Biochemist: A tryptophan juts from a helix of our target, the PEBP-like protein from Aspergillus, beside loops rich in nonpolar residues.

The target sequence is: MPTNFNVDRAMAVIRNEHRKLLTLTFSSHFIYPGQFVSKRDAAHPPRMSFPRLKGNGTYMIVCLDLDAPFPSCRVLGPKCHWIQSGLEPIMSENGHFFLRVAAPFIANYVGPNPLPGSSPHRYLFILYEQPAGFEITRSSPTGGKKMGVWSRLRFDLDGWAREIGLGPVVGANYFVSK

The starting minibinder, 76 residues long, is: QRSLVDRYKSALRQLRDRVADPSALDSFLALVQQAADDDDDDDDDDEDRRSLQRLFKIFARHSGVSPEVTDALLAQ

Modelled complex:
């Protein structure tokens, strides 16, 4: 896998800045960093929360498989599994902020699907504040069309982030699946 | 109908025959097949073709195959 500043930064956040840990919930279970989650439990997007969301802010999530096609040979990594803009904070009864999808996806969610016999792959979730002046129609060329399988492989997150003016990592977490 | 994946399978197999350790190419072929099984082939376009050519070149370079051989395989 080629060097990626955003990936390296997100992993450093997870290791060293626990206040920036993004909460992921699958089937009512909170995910510890590096926790195993089955393909079935991760077939659909997780519920996401973060304690320091700005109530009037708009957010993005990027999900990457770091280990395509195998952890021992990651030449096709990172594989893009989700890019969702237009995430809006919603305060629950308990005072927690959750992120609600309020715009079309840029890359539709696909769940983990490592090749049979692979060791677990790392699925990294990176939360960003949506850039000022972001225009979904220019950045989502499909207008709701699914991201092609080939465009997902070797995804250039650093290049895309520069193109849209993406700011620093707000929060991150990951799980492993097989 | 023949898909984009089907057109590249022959080139991928020929690339595999030219490498000392085909394990990375076997992994790529498996991933290509899994992706084809999970996807609808009706949406092939120029962007998909460019993406697959890019990935093929990445694998060829990783496997030590010359650009000239790579281009010949891509030309069909």
């Amino acid at each position: 896998m080629p060097t990626n500043f955003n990936v390296d930064r997100a992993m450093a956040v997870i290791r060293n800045e626990h206040r920036k840990l993004l909460t992921l919930t699958f089937s009512s279970h909170f995910i510890y960093p590096g926790q195993f989650v089955s393909k079935r439990d991760a077939a659909h997007p997780p519920r996401m929360s973060f304690p320091r969301l700005k109530g009037n802010g708009t957010y993005m999530i990027v999900c990457l498989d770091l280990d395509a096609p195998f952890p021992s040979c990651r030449v096709l990594g990172p594989k893009c599994h989700w890019i969702q803009s237009g995430l809006e904070p919603i305060m629950s009864e308990n005072g927690h902020f959750f992120l609600r999808v309020a715009a079309p996806f840029i890359a539709n969610y696909v769940g983990p699907n490592p090749l049979p016999g692979s060791s677990p792959h790392r699925y990294l979730f990176i939360l960003y504040e949506q850039p000022a002046g972001f225009e979904i129609t220019r950045s989502s060329p499909t207008g709701g069309k699914k991201m092609g399988v080939w465009s997902r492989l070797r995804f250039d997150l650093d290049g895309w982030a520069r193109e849209i003016g993406l700011g620093p990592v707000v929060g991150a977490n990951y799980f492993v699946s097989k | 109908q023949r898909s984009l994946v089907d057109r590249y399978k022959s080139a991928l197999r020929q690339l595999r025959d030219r490498v000392a350790d085909p394990s990375a190419l076997d992994s790529f072929l498996a991933l290509v097949q899994q992706a084809a099984d999970d996807d609808d082939d009706d949406d092939d376009d120029d962007e998909d073709r460019r993406s697959l050519q890019r990935l093929f070149k990445i694998f060829a370079r990783h496997s030590g195959v010359s650009p000239e051989v790579t281009d010949a395989l891509l030309a069909q």

Structural biologist: All structures and binding outcomes here come from computation, not measurement. The binder presents helices 2 and 3 to that site. Any residue we discuss numbered 68 or higher is the target's; the rest are the binder's.

Biochemist: The first candidate changes glutamine 34 to phenylalanine in helix 2 and leucine 52 to valine in helix 3. What happens?

Structural biologist: Gln34 hydrogen-bonds to the target's Asn113 backbone and touches Leu115, while Leu52 rests on that tryptophan, Trp150. The ranking is about the same, so the start remains our baseline, the best design so far. Phe34 lies against Asn113, Leu115 and Pro116, and Val52 still reaches Trp150. Nonpolar contact may offset the lost hydrogen bond.

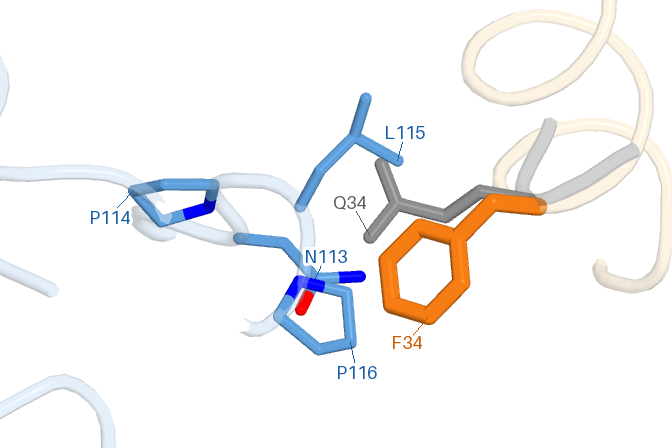
Glutamine 34 to phenylalanine near Asn113, Leu115 and Pro116, with the old side chain gray, the new orange and target residues blue. Here and below, any dashes link polar atoms that lie close in one sampled model; a bond that most other predictions lack is treated as absent in the text.

Biochemist: What about aspartate 43 to leucine with aspartate 48 to tyrosine?

Structural biologist: Asp43, in a loop, has no lasting target contact; Asp48, in helix 3, touches Trp150. This candidate ranks worse. Its placement on the target is uncertain, so contacts cannot explain why.

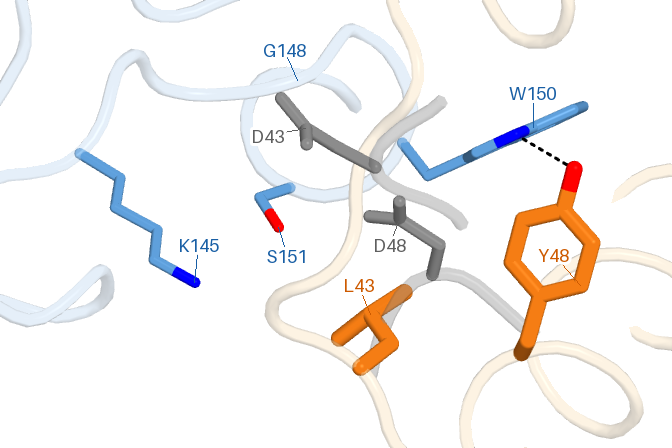
Aspartate 48 to tyrosine and aspartate 43 to leucine, near the target's Gly148, Trp150 and Ser151.

Biochemist: And leucine 52 to valine with isoleucine 58 to arginine?

Structural biologist: Along helix 3, Leu52 meets Trp150 and Ile58 meets Arg154. Computed binding goes down sharply, leaving no reliable arrangement. Since Val52 is tolerated in the first candidate, suspicion falls on Arg58, whose positive charge could repel the target's Arg154.

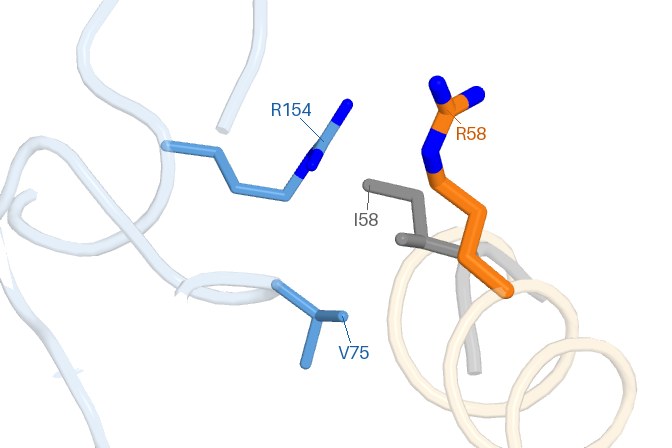
Isoleucine 58 to arginine, beside the target's Val75 and Arg154.

Biochemist: How does aspartate 39 to alanine with leucine 55 to tyrosine fare?

Structural biologist: Loop residue Asp39 has no regular partner, whereas Leu55 in helix 3 touches Trp150, Leu153 and Arg154. The pair ranks far better and becomes the baseline. Tyr55 keeps those contacts, adds Leu76 and hydrogen-bonds to the backbones of Trp150 and Leu153. The binder shifts, gaining contacts at Phe70 and Ser72 while losing hydrogen bonds to Asn113 and Ser151. A ring with a polar tip plausibly suits this nonpolar patch with available backbone groups, though Ala39 may help without touching the target.

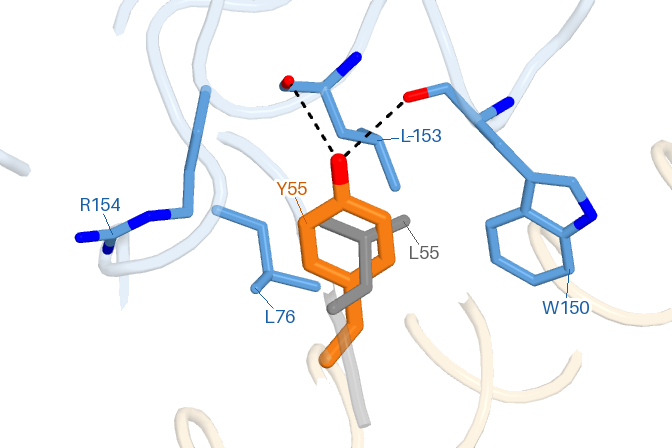
Leucine 55 to tyrosine, among the target's Leu76, Trp150, Leu153 and Arg154.

Biochemist: What comes of serine 27 to valine and leucine 52 to aspartate?

Structural biologist: Ser27 in helix 2 sits against Pro69 and Phe70, and Leu52 against Trp150. These mutations are predicted to weaken binding greatly. Both new residues keep those neighbors, but the binder moves, giving up its recent gains at Phe70 and Ser72. Replacing leucine with a carboxylate against the tryptophan ring is probably costly.

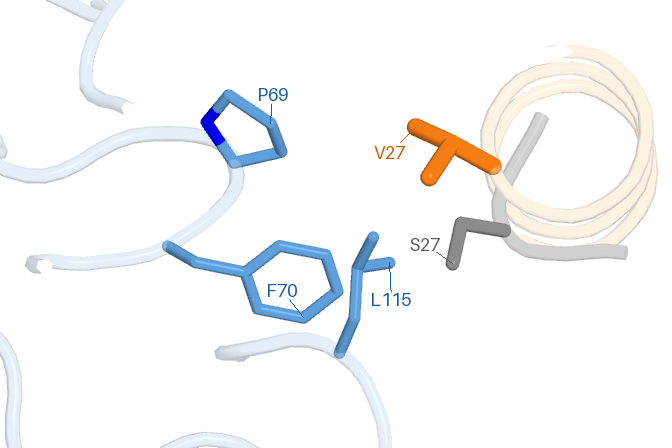
Serine 27 to valine near the target's Pro69 and Phe70, with the old binder overlaid on the new pose.

Biochemist: Next, leucine 31 to tyrosine and alanine 35 to serine, both in helix 2?

Structural biologist: Leu31 contacts Pro69, Val149 and Leu153; Ala35 contacts Val149 and Trp150. This ranks higher, and both mutations join the baseline. Tyr31 spans Pro69, Leu76, Leu115 and Leu153, while Ser35 stays on Trp150. A shift restores Gln34's hydrogen bond and brings Ala36 onto Trp150 and Ala39 onto Val149, although the Ser72 bond goes. The larger ring may bridge the target's loops better, but neither mutation is tested alone.

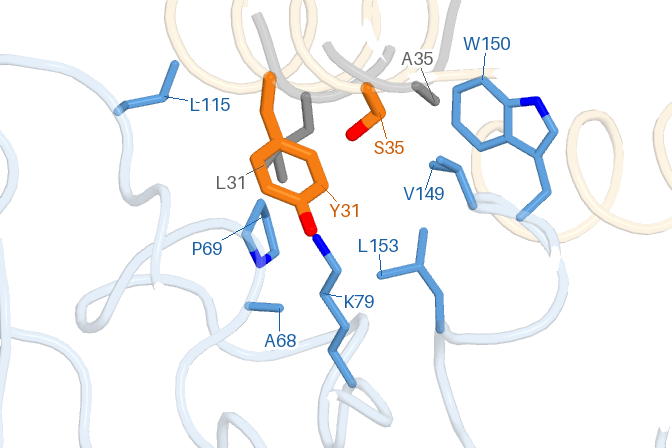
Leucine 31 to tyrosine and alanine 35 to serine near the target's Pro69, Leu115, Trp150 and Leu153, with the old binder overlaid on the new pose.

Biochemist: And alanine 36 to glycine with glutamine 53 to arginine?

Structural biologist: Ala36 in helix 2 leans on Trp150; Gln53 in helix 3 has no stable contact. The result is computed to be strongly unfavorable. Gly36 only grazes Trp150, Arg53 finds no partner, and Tyr55 loses its packing against Trp150. Glycine may both remove a useful methyl group and loosen the helix.

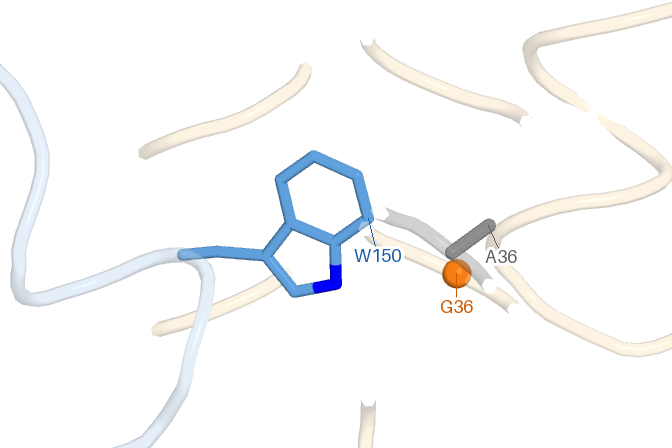
Alanine 36 to glycine, beside the target's Trp150.

Biochemist: What about alanine 24 to arginine and valine 32 to phenylalanine?

Structural biologist: These helix 2 residues just brush Phe70 and Trp150, respectively. The candidate ranks lower. Arg24 reaches Phe70 and Cys73, and Phe32 settles on Trp150, but Ala36 and Ala39 lose their contacts. The added bulk may displace existing packing.

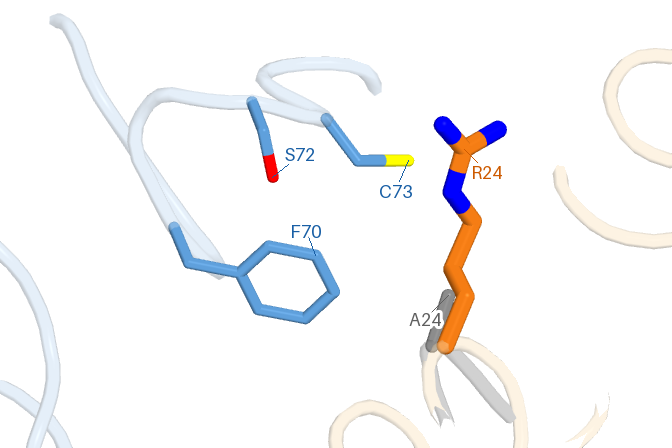
Alanine 24 to arginine, near the target's Phe70, Ser72 and Cys73.

Biochemist: Suppose the mutations are serine 35 to aspartate and tyrosine 55 to phenylalanine.

Structural biologist: Ser35 touches Trp150, and Tyr55 combines ring packing with hydrogen bonds to the target's backbone. Computed binding goes down steeply. Phe55 preserves the packing but, lacking a hydroxyl, loses those bonds. Asp35 meets Val149 and forms a salt bridge with Lys79. The missing hydroxyl is a likely cause, though stripping water from Asp35 could also cost something.

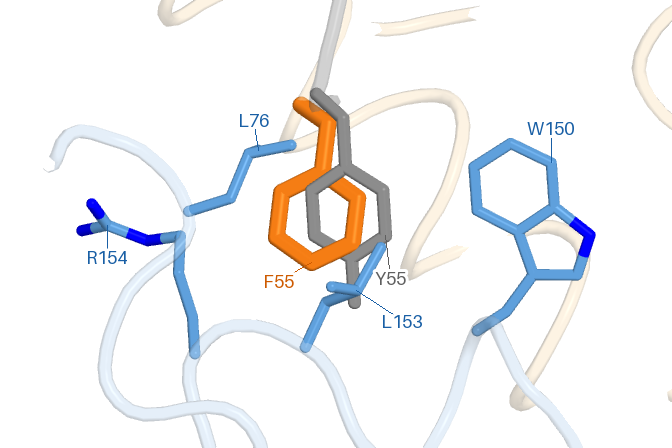
Tyrosine 55 to phenylalanine, among the target's Leu76, Trp150, Leu153 and Arg154.

Biochemist: How about valine 32 to alanine with alanine 39 to leucine?

Structural biologist: Val32 skims Trp150, and Ala39 rests on Val149. This ranks far worse, with no dependable bound structure. Leucine might crowd the loop, but there are no contacts to confirm that.

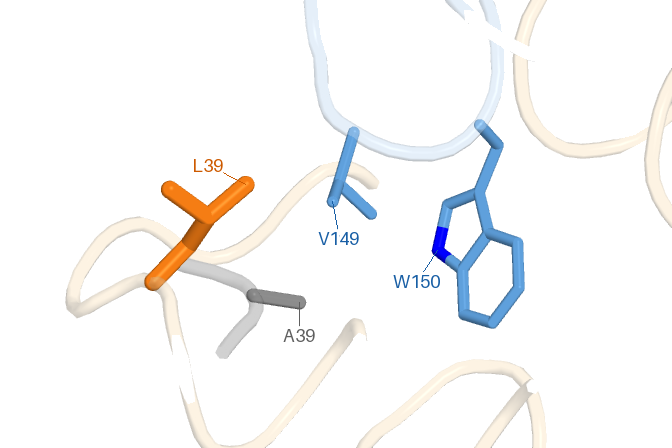
Alanine 39 to leucine, near the target's Val149 and Trp150.

Biochemist: And aspartate 48 to leucine with histidine 62 to phenylalanine, in helix 3?

Structural biologist: Asp48 touches Trp150; His62 touches Cys73 and Val75. Predicted binding is essentially unchanged, and the baseline stays. Both replacements keep the same partners, suggesting that extra hydrophobicity buys little here.

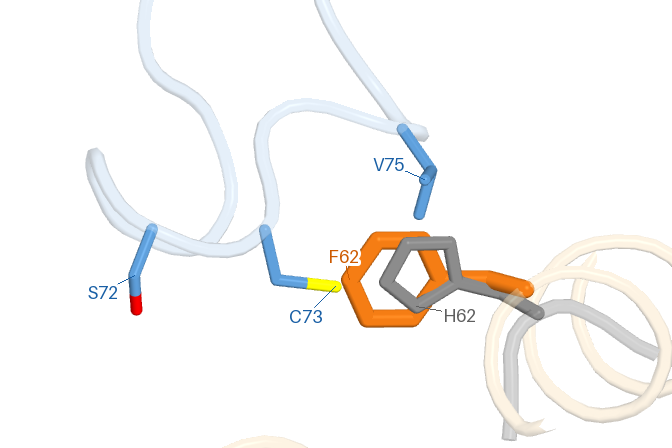
Histidine 62 to phenylalanine, near the target's Cys73 and Val75.

Biochemist: What follows from serine 27 to glutamate and alanine 36 to phenylalanine?

Structural biologist: Ser27 lies against Phe70, and Ala36 against Trp150. Together they are computed to be highly unfavorable mutations. The partners stay the same, so contacts do not explain the drop. Position 36 may have too little room for a ring.

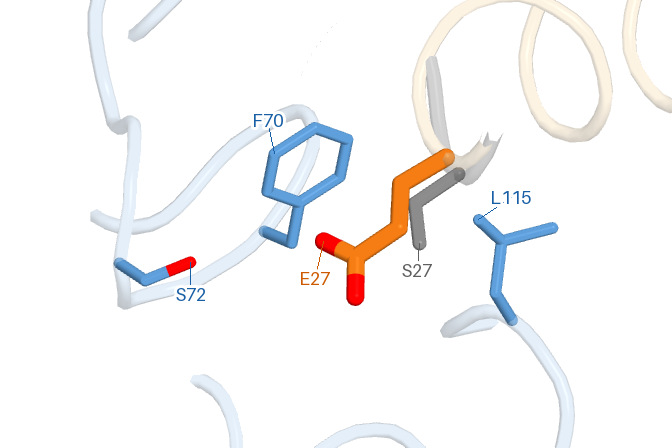
Serine 27 to glutamate, near the target's Phe70, Ser72 and Leu115.

Biochemist: Then phenylalanine 28 to methionine with serine 51 to histidine?

Structural biologist: Phe28 in helix 2 contacts Leu76, while Ser51 in helix 3 hardly reaches Trp150. The pair is predicted to strengthen binding and enters the baseline. Met28 touches Pro69 as well as Leu76. His51 lies against Trp150 and Ser151, and both it and Glu47 hydrogen-bond to Ser151, though the Ala36 and Ala39 contacts fade. Flexible methionine may fit the loop better, and histidine offers both a ring and polar atoms; either could account for the gain.

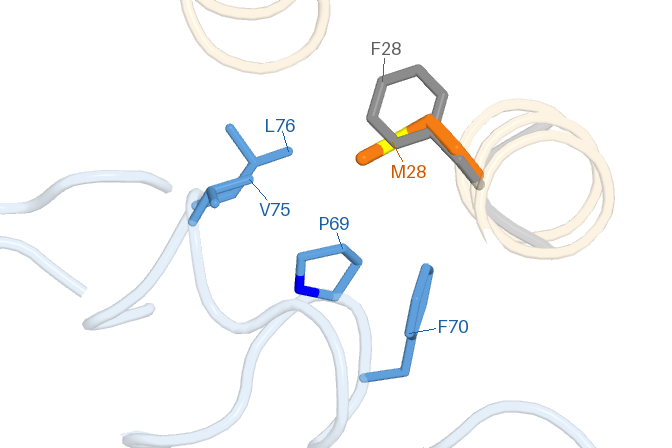
Phenylalanine 28 to methionine, near the target's Pro69 and Leu76.

Biochemist: What about alanine 24 to leucine and alanine 36 to asparagine?

Structural biologist: Ala24 now rests on Phe70, and Ala36 only grazes Trp150. The candidate ranks much lower. Leu24 adds Cys73 and Asn36 remains marginal, while Met28 loses Leu76 and Phe59 trades Cys73 for Val75 and Leu76. Larger side chains may disturb neighboring packing, but the cause is unclear.

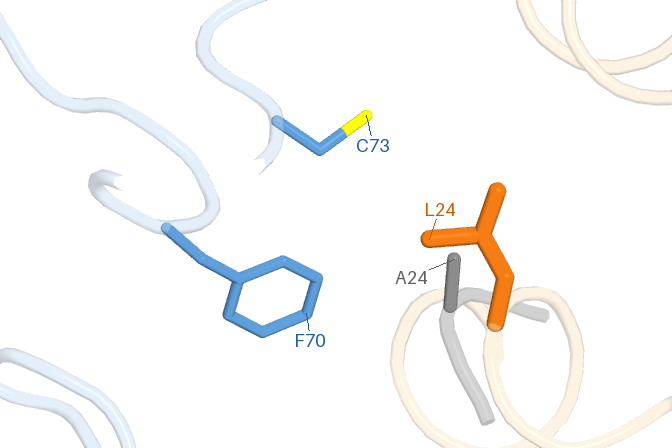
Alanine 24 to leucine, beside the target's Phe70 and Cys73.

Biochemist: And serine 23 to alanine with aspartate 43 to glutamate?

Structural biologist: Neither Ser23 in helix 2 nor Asp43 in the loop consistently meets the target. The ranking holds about level, so neither mutation is kept. Ala23 stays uninvolved, while Glu43 reaches Gly148 and hydrogen-bonds to the Val149 backbone. Restraining a flexible loop may cost what that bond gains.

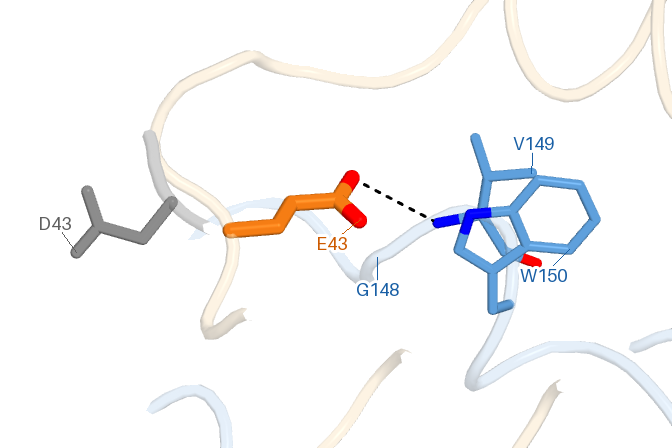
Aspartate 43 to glutamate near the target's Gly148 and Val149, with the old binder overlaid on the new pose.

Biochemist: How do alanine 24 to glycine and tyrosine 55 to arginine fare?

Structural biologist: Ala24 touches Phe70; Tyr55 nests among Leu76, Trp150, Leu153 and Arg154. Binding is predicted to weaken severely, and no trustworthy placement emerges. Arginine would replace the ring with a positive charge near Arg154, and glycine may destabilize helix 2.

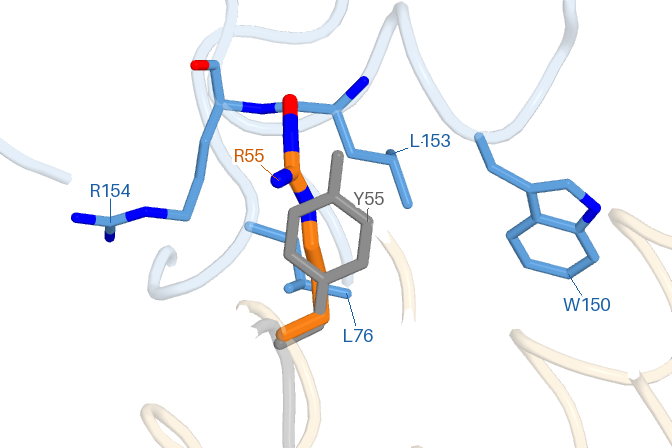
Tyrosine 55 to arginine, among the target's Leu76, Trp150, Leu153 and Arg154.

Biochemist: What about aspartate 48 to glutamate with leucine 52 to glutamate?

Structural biologist: Both original residues lie against Trp150. This ranks far lower, and the binder's position is unresolved. As with Asp52, I suspect a charge where the tryptophan favors a nonpolar neighbor, although neither candidate isolates that mutation.

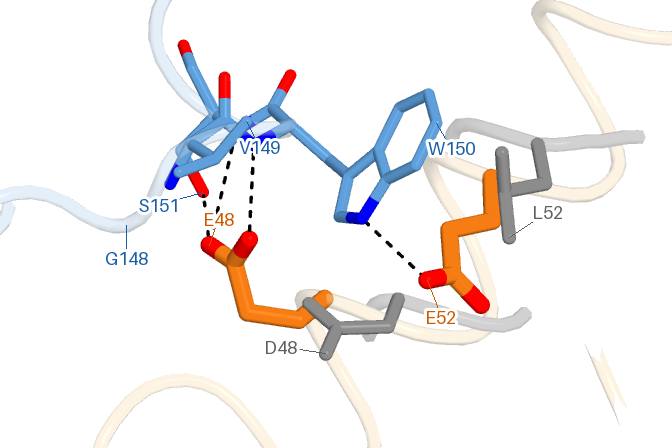
Aspartate 48 to glutamate and leucine 52 to glutamate, near the target's Val149, Trp150 and Ser151.

Biochemist: And serine 27 to glutamate with aspartate 48 to asparagine?

Structural biologist: Ser27 contacts Phe70, and Asp48 contacts Trp150. Computed binding scarcely moves, leaving the baseline in place. Both contacts persist. Tolerance of Glu27 here points toward Phe36 as the earlier problem, though the baselines differ.

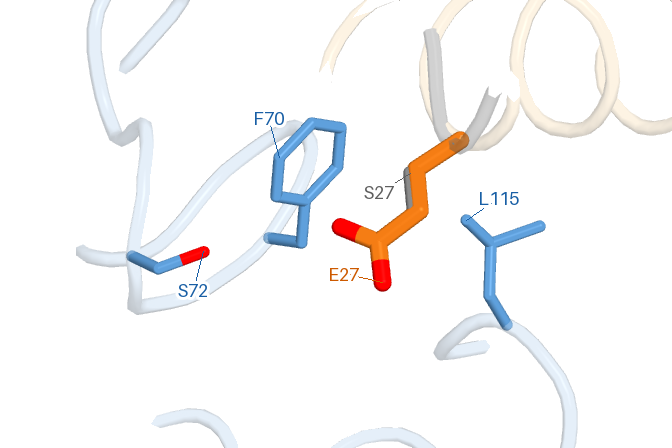
Serine 27 to glutamate, beside the target's Phe70, Ser72 and Leu115.

Biochemist: Which design ranks best overall?

Structural biologist: The one carrying Met28, Tyr31, Ser35, Ala39, His51 and Tyr55. It ranks far better than the start, and its interface is predicted with confidence.

Its sequence is: QRSLVDRYKSALRQLRDRVADPSALDSMLAYVQQSADDADDDDDDDEDRRHLQRYFKIFARHSGVSPEVTDALLAQ

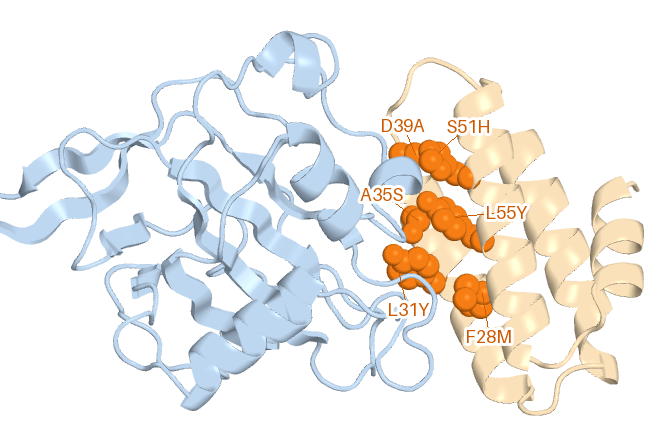
The final complex, with the target pale blue, the binder pale orange and side chains that differ from the start as orange spheres.

Biochemist: So what does this target want from a binder?

Structural biologist: The predictions favor surrounding the target's Trp150 while satisfying nearby polar groups. Tyrosine at binder position 55 supplies both packing and backbone hydrogen bonds. Around it, they favor a nonpolar residue at 52, a hydrogen-bonding ring at 51 and small residues at 35, 36 and 39. Toward the target's Pro69, Phe70, Leu76 and Leu115, the favored set is tyrosine at 31, methionine at 28 and alanine at 24. Positions 27, 34, 48 and 62 accept some substitutions.

The predictions argue against acidic residues at 52, arginine at 55 or 58, losing the Tyr55 hydroxyl, and either glycine or added bulk at 24 and 36. Because the mutations all come in pairs, each single-position preference remains an inference.